User: The target is UPF0125 protein QT397_22835, from Gammaproteobacteria: MTEEKTISVEVVYALPHEQRLMRLLVSEGTTAREALIRSGIPKEYPEVDPDTAKMGIFAQVLGSKGLPPAESYVLQPGDRVEVYRPLIADPKEARKQRAEKAKRMAEKKKGAEGTSA

The starting antibody Fv, numbered sequentially along each chain (HC and LC), is: VH: EVQLVQSGAEVKKPGASVKVSCKASGYTFTDDDIHWVRQAPGQGLEWIGYIYPKYRLITYARKFQGRVTMTADTSTSTVYMELSSLRSEDTAVYYCARNYGSGQNSLDYWGQGTLVTVSS VL: DVQVTQSPSSLSASVGDRVTITCRSSQSLQFSDGKYALSWYLHKPGKAPQLLIYEASKLQSGVPDRFSGSGSGTDFTLTISSLQPEDFATYYCQQGLSDPGTFGQGTKVEIK

A model of the two together, with the target as the first chain:
């Protein structure tokens, strides 16, 4: 049995009116960037780009004040990666991103009629 | 309609390499990761690894680390899986499959499979 | 690592029977509020596997509604309410919480 140990981490994307929280089991050595990708938040929220998004852990921004950037910050068990909302100044682009999210969510709902637990 | 079309069957000798292709259509190729799964005769499904082309993120199951290489060609919407140092127990049907949702590995569309036979 | 175990390993059934297959995980598969990383697949010899159920209970597009999934936490069930001739196949559960995802050993449903 040569399998790596896994750790439990969370990734959260909080908007003023909603929050998307994901729990992940990742291998030891997984970075914050990799966890964001694996969380599916970028698929659900196209405005979130794993290579440019601001992220924090325990209220500290990754890549500042002595912390490694997200692409090199190695997660610890129980870490919660907090993904910050990007600035979107263009109302047309914001409307486009909401439509893309709604379309992806509708495709999943059609395939899963009656989706209660 | 999402389709994954794989290259044809291969017969290889022990110690050789095989490269299987998987051409995707019907969706934005770079938006989803492609997984590789195989089934040896009389065995269950075995995960090999995945490639996420958009982010250049690649993960291999530990059993295959060092023998498998996955690449993607975005201009042709094609993923490749190359397995080296082949041995008889690598005889299997190899599948590519798309993981549409993230946060969990769930493979919604599969290629038709590629039989790789390793005969001594 | 996360292990999944199916039960039974095989069963014999007739067209019209209700079939129940279980899948147990070594730890909780919850990945989001009320969502579980457990999928069910149908696999016939010479064909690609087919996704039936994702997120434990959500029916994949194009899959007949005689298939249903249930369960939470560590215990999950696939039910076929009235078995049809095309349903004789091997069924796999798969946990998708970790990398790698892990398949169960399979349950072969054979004609009685």
């Amino acid at each position: 049995m040569t399998e790596e140990k896994t750790i439990s981490v969370e990734v959260v994307y909080a908007l003023p009116h909603e929050q998307r929280l994901m729990r992940l089991l990742v291998s030891e050595g997984t970075t914050a960037r990799e966890a964001l990708i694996r969380s599916g938040i970028p698929k659900e929220y196209p405005e979130v780009d794993p290579d440019t998004a601001k992220m924090g852990i325990f209220a500290q921004v990754l890549g500042s004040k002595g912390l490694p950037p997200a692409e090199s910050y190695v997660l610890q068990p129980g870490d919660r990666v907090e993904v910050y909302r990007p600035l979107i100044a263009d109302p047309k682009e914001a409307r486009k991103q909401r439509a893309e999210k709604a379309k992806r969510m509708a495709e999943k709902k059609k395939g899963a009629e009656g989706t209660s637990a | 309609e999402v389709q994954l079309v794989q290259s044809g069957a291969e017969v290889k000798k022990p110690g050789a390499s095989v490269k299987v292709s998987c051409k995707a259509s019907g969706y934005t190729f770079t938006d989803d990761d492609i997984h590789w799964v195989r089934q040896a005769p009389g065995q269950g499904l075995e995960w090999i690894g995945y490639i996420y082309p958009k982010y250049r993120l690649i993960t291999y199951a530990r059993k295959f680390q060092g023998r498998v290489t996955m690449t993607a060609d975005t201009s042709t919407s094609t993923v490749y899986m190359e397995l080296s140092s082949l041995r008889s127990e690598d005889t299997a049907v190899y599948y590519c499959a798309r993981n549409y949702g993230s946060g969990q590995n769930s493979l919604d569309y599969w290629g038709q499979g590629t039989l790789v036979t390793v005969s001594s | 690592d996360v292990q999944v175990t199916q039960s039974p390993s095989s069963l014999s059934a007739s067209v019209g029977d209700r079939v129940t297959i279980t899948c147990r995980s070594s730890q909780s598969l919850q990945f989001s509020d009320g969502k579980y990383a457990l999928s069910w697949y149908l696999h016939k010899p010479g064909k690609a596997p087919q996704l039936l159920i994702y997120e434990a209970s959500k029916l994949q597009s194009g899959v007949p509604d005689r298939f249903s999934g249930s369960g939470s936490g560590t215990d999950f069930t696939l039910t076929i309410s009235s078995l049809q001739p095309e349903d004789f196949a091997t069924y796999y559960c798969q946990q998708g919480l970790s990398d790698p995802g892990t398949f169960g050993q399979g349950t072969k449903v054979e004609i009685k």

All structures and binding outcomes here are computed predictions, not measurements.

How does HC Q104H bind compared with the starting design?

Model: It is predicted to bind far more weakly. HC Q104, in CDR-H3, only grazes target R38, yet with histidine there is no reliable docked structure. So faint a contact doesn't explain the loss. The start remains the incumbent.

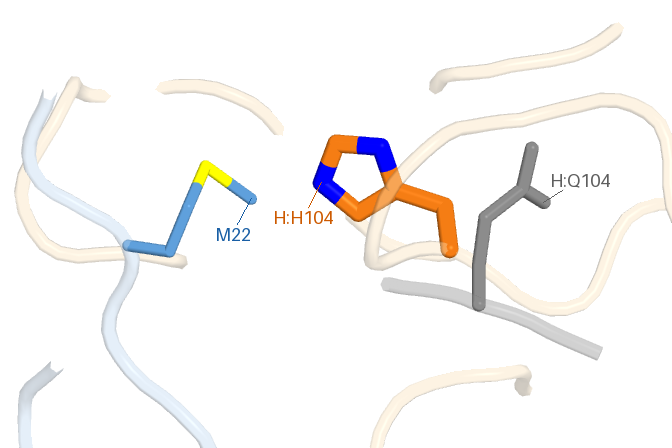
HC Q104H near target M22, with the old side chain gray, the new one orange and target residues blue. These views use one predicted model apiece and draw its polar contacts as dashes; the text counts only contacts that most of the models share.

User: Would ordering HC N99D + LC K58Y give me a better binder?

Model: No, a far worse one is predicted, with no dependable binding mode. HC N99 has a backbone hydrogen bond to target K43, while LC K58, in CDR-L2, has no lasting contact. Neither swap can be blamed alone.

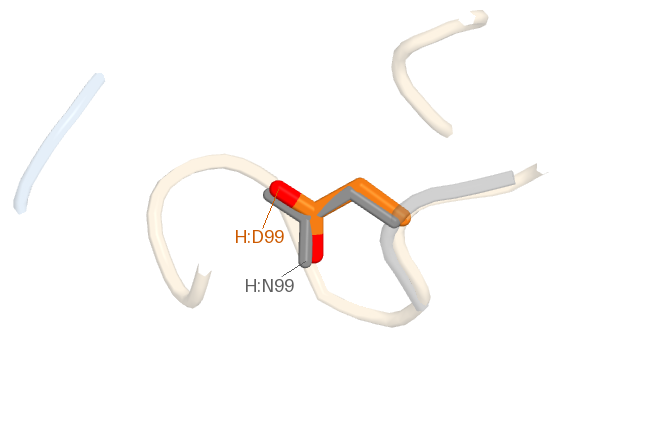
HC N99D, overlaid on the earlier design's pose.

User: Is HC Y50F + HC Y55L likely to hurt the interaction?

Model: Yes, it is expected to hurt badly, leaving the docking uncertain. In CDR-H2, HC Y50 brushes target R38, while HC Y55 rests on target I37 and P50 with a backbone hydrogen bond to R33. Leucine may cover that nonpolar patch less well, but HC Y50 loses its hydroxyl too.

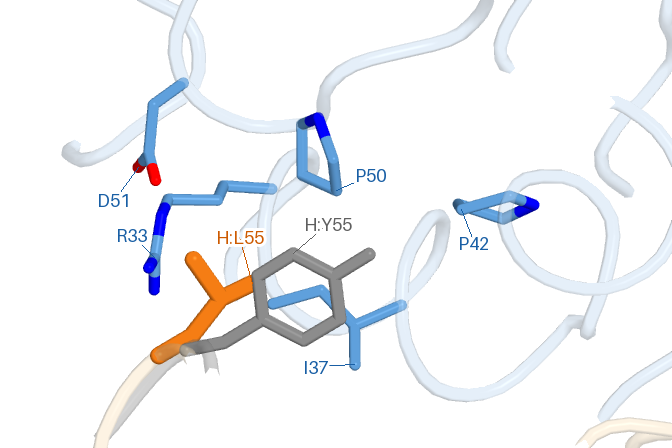
HC Y55L, overlaid on the earlier pose, with target R33, I37, P42, P50 and D51.

User: Is HC G103Y + LC K58M harmful or helpful?

Model: Very harmful in the prediction, and no convincing complex forms. HC G103 hydrogen-bonds to target S39, backbone to backbone, whereas LC K58 has no stable partner. Such a close approach may leave little room for tyrosine, though that swap isn't isolated.

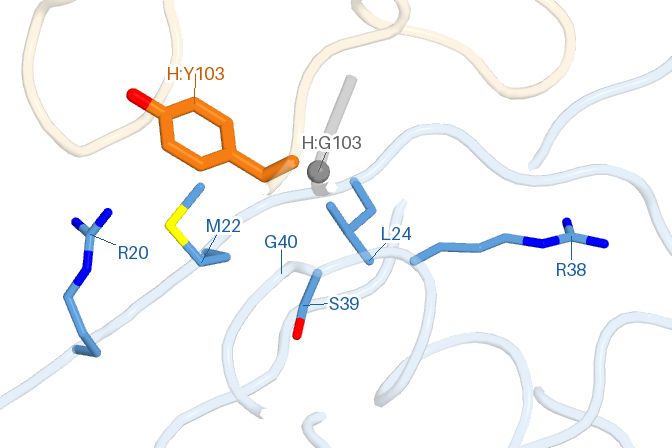
HC G103Y with target R20, M22, L24, R38, S39 and G40.

User: How does HC L57F + LC F31L compare with the incumbent?

Model: Its modelled binding is far weaker, with no trustworthy pose. HC L57 lies against target E34 and I37. LC F31 covers target M22 and pairs backbones with R23. The swaps could crowd the first site or underfill the second.

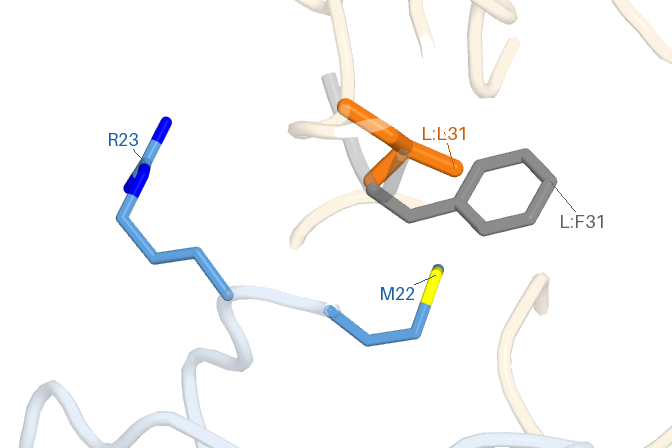
LC F31L with target M22 and R23.

User: Would LC Q30E give me a better binder?

Model: Yes, a better one is predicted, and it becomes the incumbent. This CDR-L1 position goes from a backbone hydrogen bond with target R23 to a light touch. HC R62 also loses packing against target T2, and LC S61 its bond to target G111. These contacts don't explain the gain, but a negative charge near arginine plausibly helps.

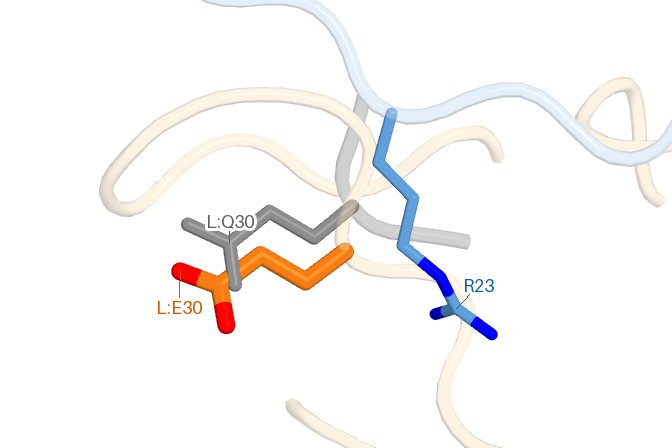
LC Q30E beside target R23.

User: Is HC G103E + LC S98Y likely to hurt?

Model: Yes, predicted binding falls sharply. HC E103 trades the backbone bond to target S39 for packing on M22 and a salt bridge to K108, but sits near the like-charged E44. LC Y98 keeps target L25, adds T6 and V26, and hydrogen-bonds to S27. The antibody shifts, losing bonds to target R23, G40 and K43, so the added bulk may disrupt more than it contributes.

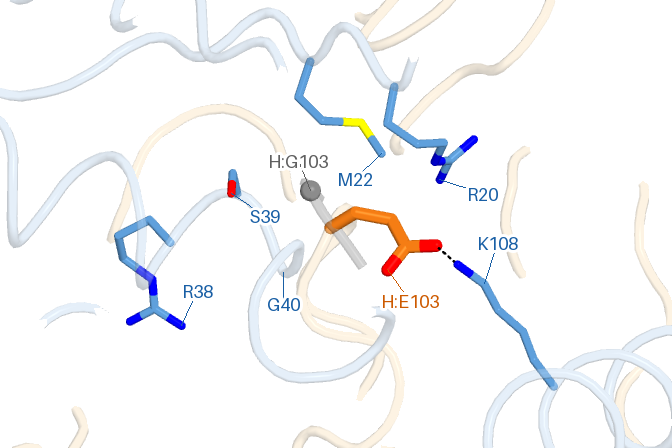
HC G103E with target R20, M22, R38, S39, G40 and K108.

User: Is HC Y52W + LC L97I harmful or helpful?

Model: Very harmful, as modelled. HC W52 meets target I37 and K43 just as tyrosine does. LC L97, in CDR-L3, nestles against target R23 and L25, whereas isoleucine makes only a backbone bond to L25. Hydrogen bonds to target R23 and G40 also disappear. Branching nearer the backbone may spoil the fit, although tryptophan could share the blame.

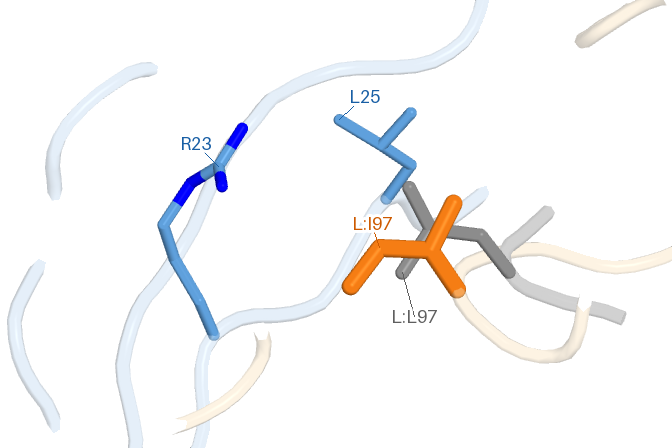
LC L97I with target R23 and L25.

User: How does HC Y50A bind compared with the incumbent?

Model: It is predicted to bind about equally, so the incumbent stays. Alanine gives up tyrosine's hydrogen bond and packing with target R38, while LC D1 gains a backbone bond to target T6. The ring appears dispensable despite its contacts.

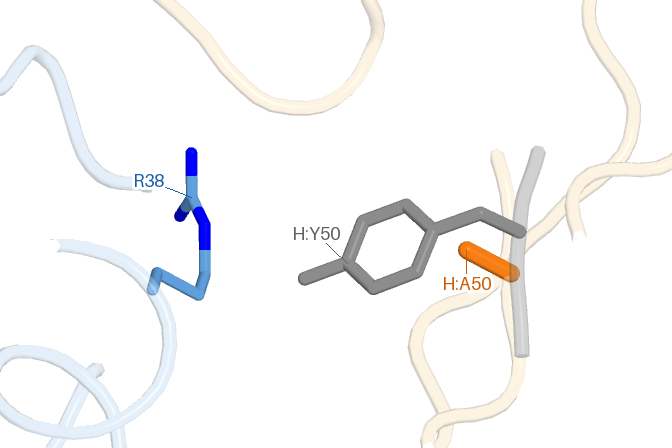
HC Y50A beside target R38.

User: Would ordering LC S98V improve on what I have?

Model: No, it is expected to bind worse. Both residues lean on target L25, but with valine the antibody repositions. LC Q27 and LC S28 lose hydrogen bonds to target R23. A new salt bridge from LC D33 to that arginine, and HC Y100 packing against target R104, apparently don't compensate.

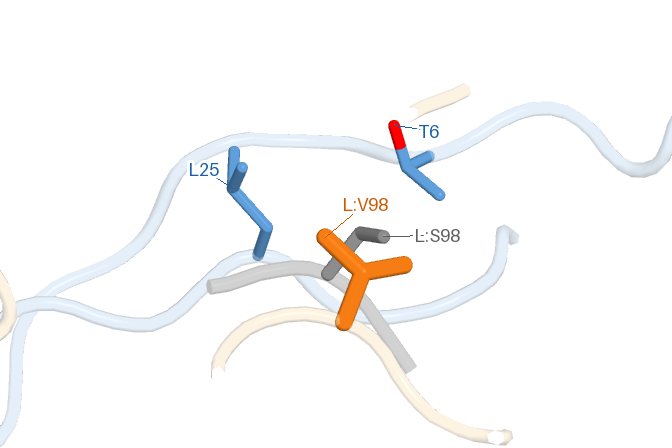
LC S98V with target T6 and L25.

User: Is LC E30L likely to hurt the interaction?

Model: Yes, the prediction is weaker binding. Leucine replaces glutamate's glancing contact with a backbone hydrogen bond to target R23, like the original glutamine's. Both neutral residues make that bond and both trail glutamate, which suggests that charge matters more here. LC E30 stays.

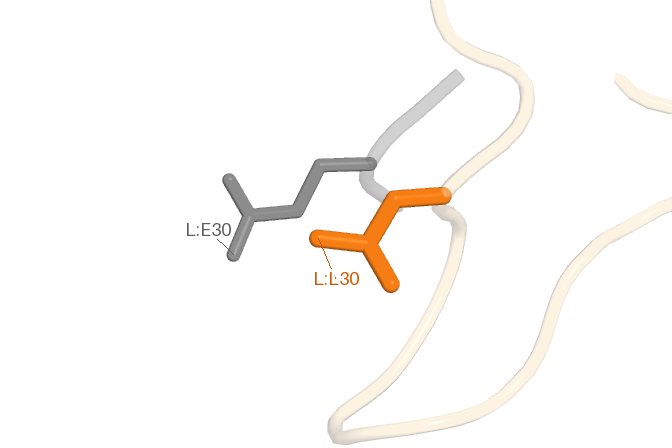
Close-up of LC E30L.

User: Is HC Y50R + HC Y100F harmful or helpful?

Model: Neither; it is computed to be roughly neutral and isn't kept. HC R50 puts a like charge beside target R38 in place of a hydrogen bond and packing. HC F100 skims target K43, where tyrosine has no persistent contact. The pose moves, shedding other contacts with target R23, R33 and K43, so the contacts don't explain the tolerance.

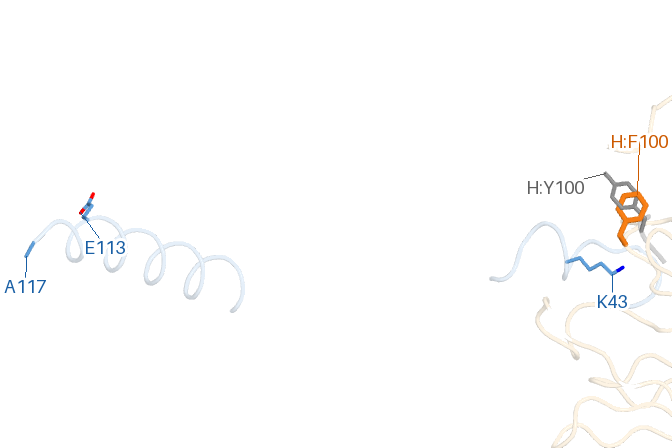
HC Y100F with target K43, E113 and A117.

User: How does HC D33P + LC P100F compare with the incumbent?

Model: It is predicted to bind more tightly and becomes the incumbent. LC P100 doesn't engage the target, but phenylalanine reaches target E4, T6 and S27. New bonds link LC D1 and LC D99 to the backbones of target E4 and S27, and LC S32 meets target M22.

In CDR-H1, HC P33 forfeits salt bridges to target R38 and K43, only grazing the latter, and other HC contacts with target K43 and R33 vanish. The broader LC surface plausibly outweighs these losses, but neither swap is tested alone.

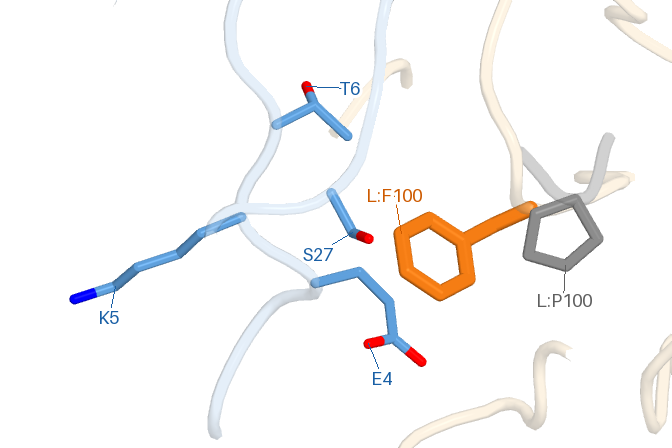
LC P100F with target E4, K5, T6 and S27.

User: Would HC S102I + LC G101V give me a better binder?

Model: Yes, a better one is predicted, and both swaps are kept. HC S102 only brushes target M22, S39, G40 and K108, whereas isoleucine settles against R38, G40 and K43, perhaps using the nonpolar stems of the basic side chains. Neither LC G101 nor LC V101 holds a target contact, though valine might reshape CDR-L3. LC S32 and LC L97 gain bonds to the backbones of target L21 and L25, while HC backbone bonds to target E4, S39 and K43 go. The credit belongs to the pair.

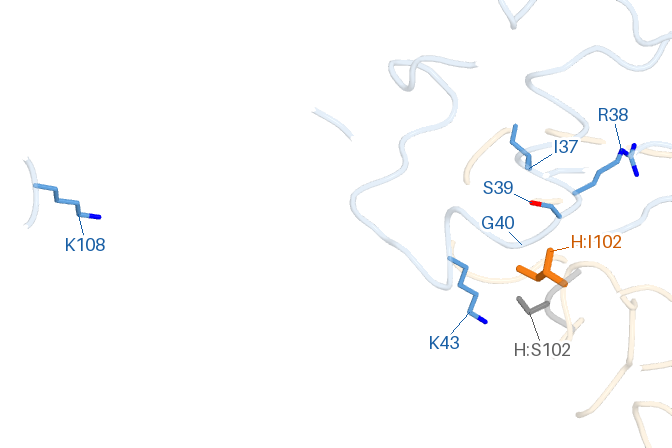
HC S102I with target I37, R38, S39, G40, K43 and K108.

User: Which design is best overall, and what does this target want?

Model: The best carries HC D33P + HC S102I + LC Q30E + LC P100F + LC G101V. It has a confidently modelled interface and is predicted to bind far better than the start: VH: EVQLVQSGAEVKKPGASVKVSCKASGYTFTDDPIHWVRQAPGQGLEWIGYIYPKYRLITYARKFQGRVTMTADTSTSTVYMELSSLRSEDTAVYYCARNYGIGQNSLDYWGQGTLVTVSS VL: DVQVTQSPSSLSASVGDRVTITCRSSQSLEFSDGKYALSWYLHKPGKAPQLLIYEASKLQSGVPDRFSGSGSGTDFTLTISSLQPEDFATYYCQQGLSDFVTFGQGTKVEIK

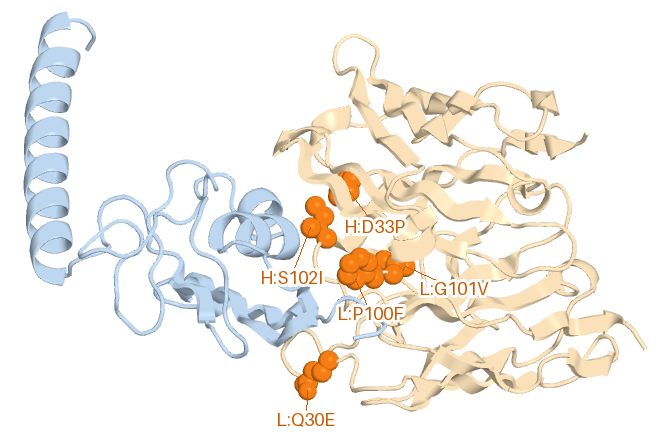
The whole final complex, with the target pale blue, the binder pale orange and side chains that differ from the start as orange spheres.

The predictions favor packing and backbone hydrogen bonds along the target strand from L21 to S27. Aromatic LC F31 covers target M22, LC L97 and the small LC S98 meet target L25, and aromatic LC F100 reaches target T6 and S27. Acidic side chains suit LC 30, near target R23, and LC 99, which forms a salt bridge with target R38.

On the target's helices, the favored design sets HC Y52, Y55 and L57 around target I37, nonpolar HC I102 against target R38 and K43, and acidic HC D32 beside that lysine. HC 50 tolerates alanine, and the HC D33 salt bridges aren't essential alongside LC F100.

The predictions disfavor glutamine or leucine at LC 30, valine at LC 98 and histidine at HC 104. On paired evidence only, they also caution against enlarging HC G103 or replacing HC N99, HC Y52, HC Y55, HC L57, LC F31 or LC L97, even with similar side chains.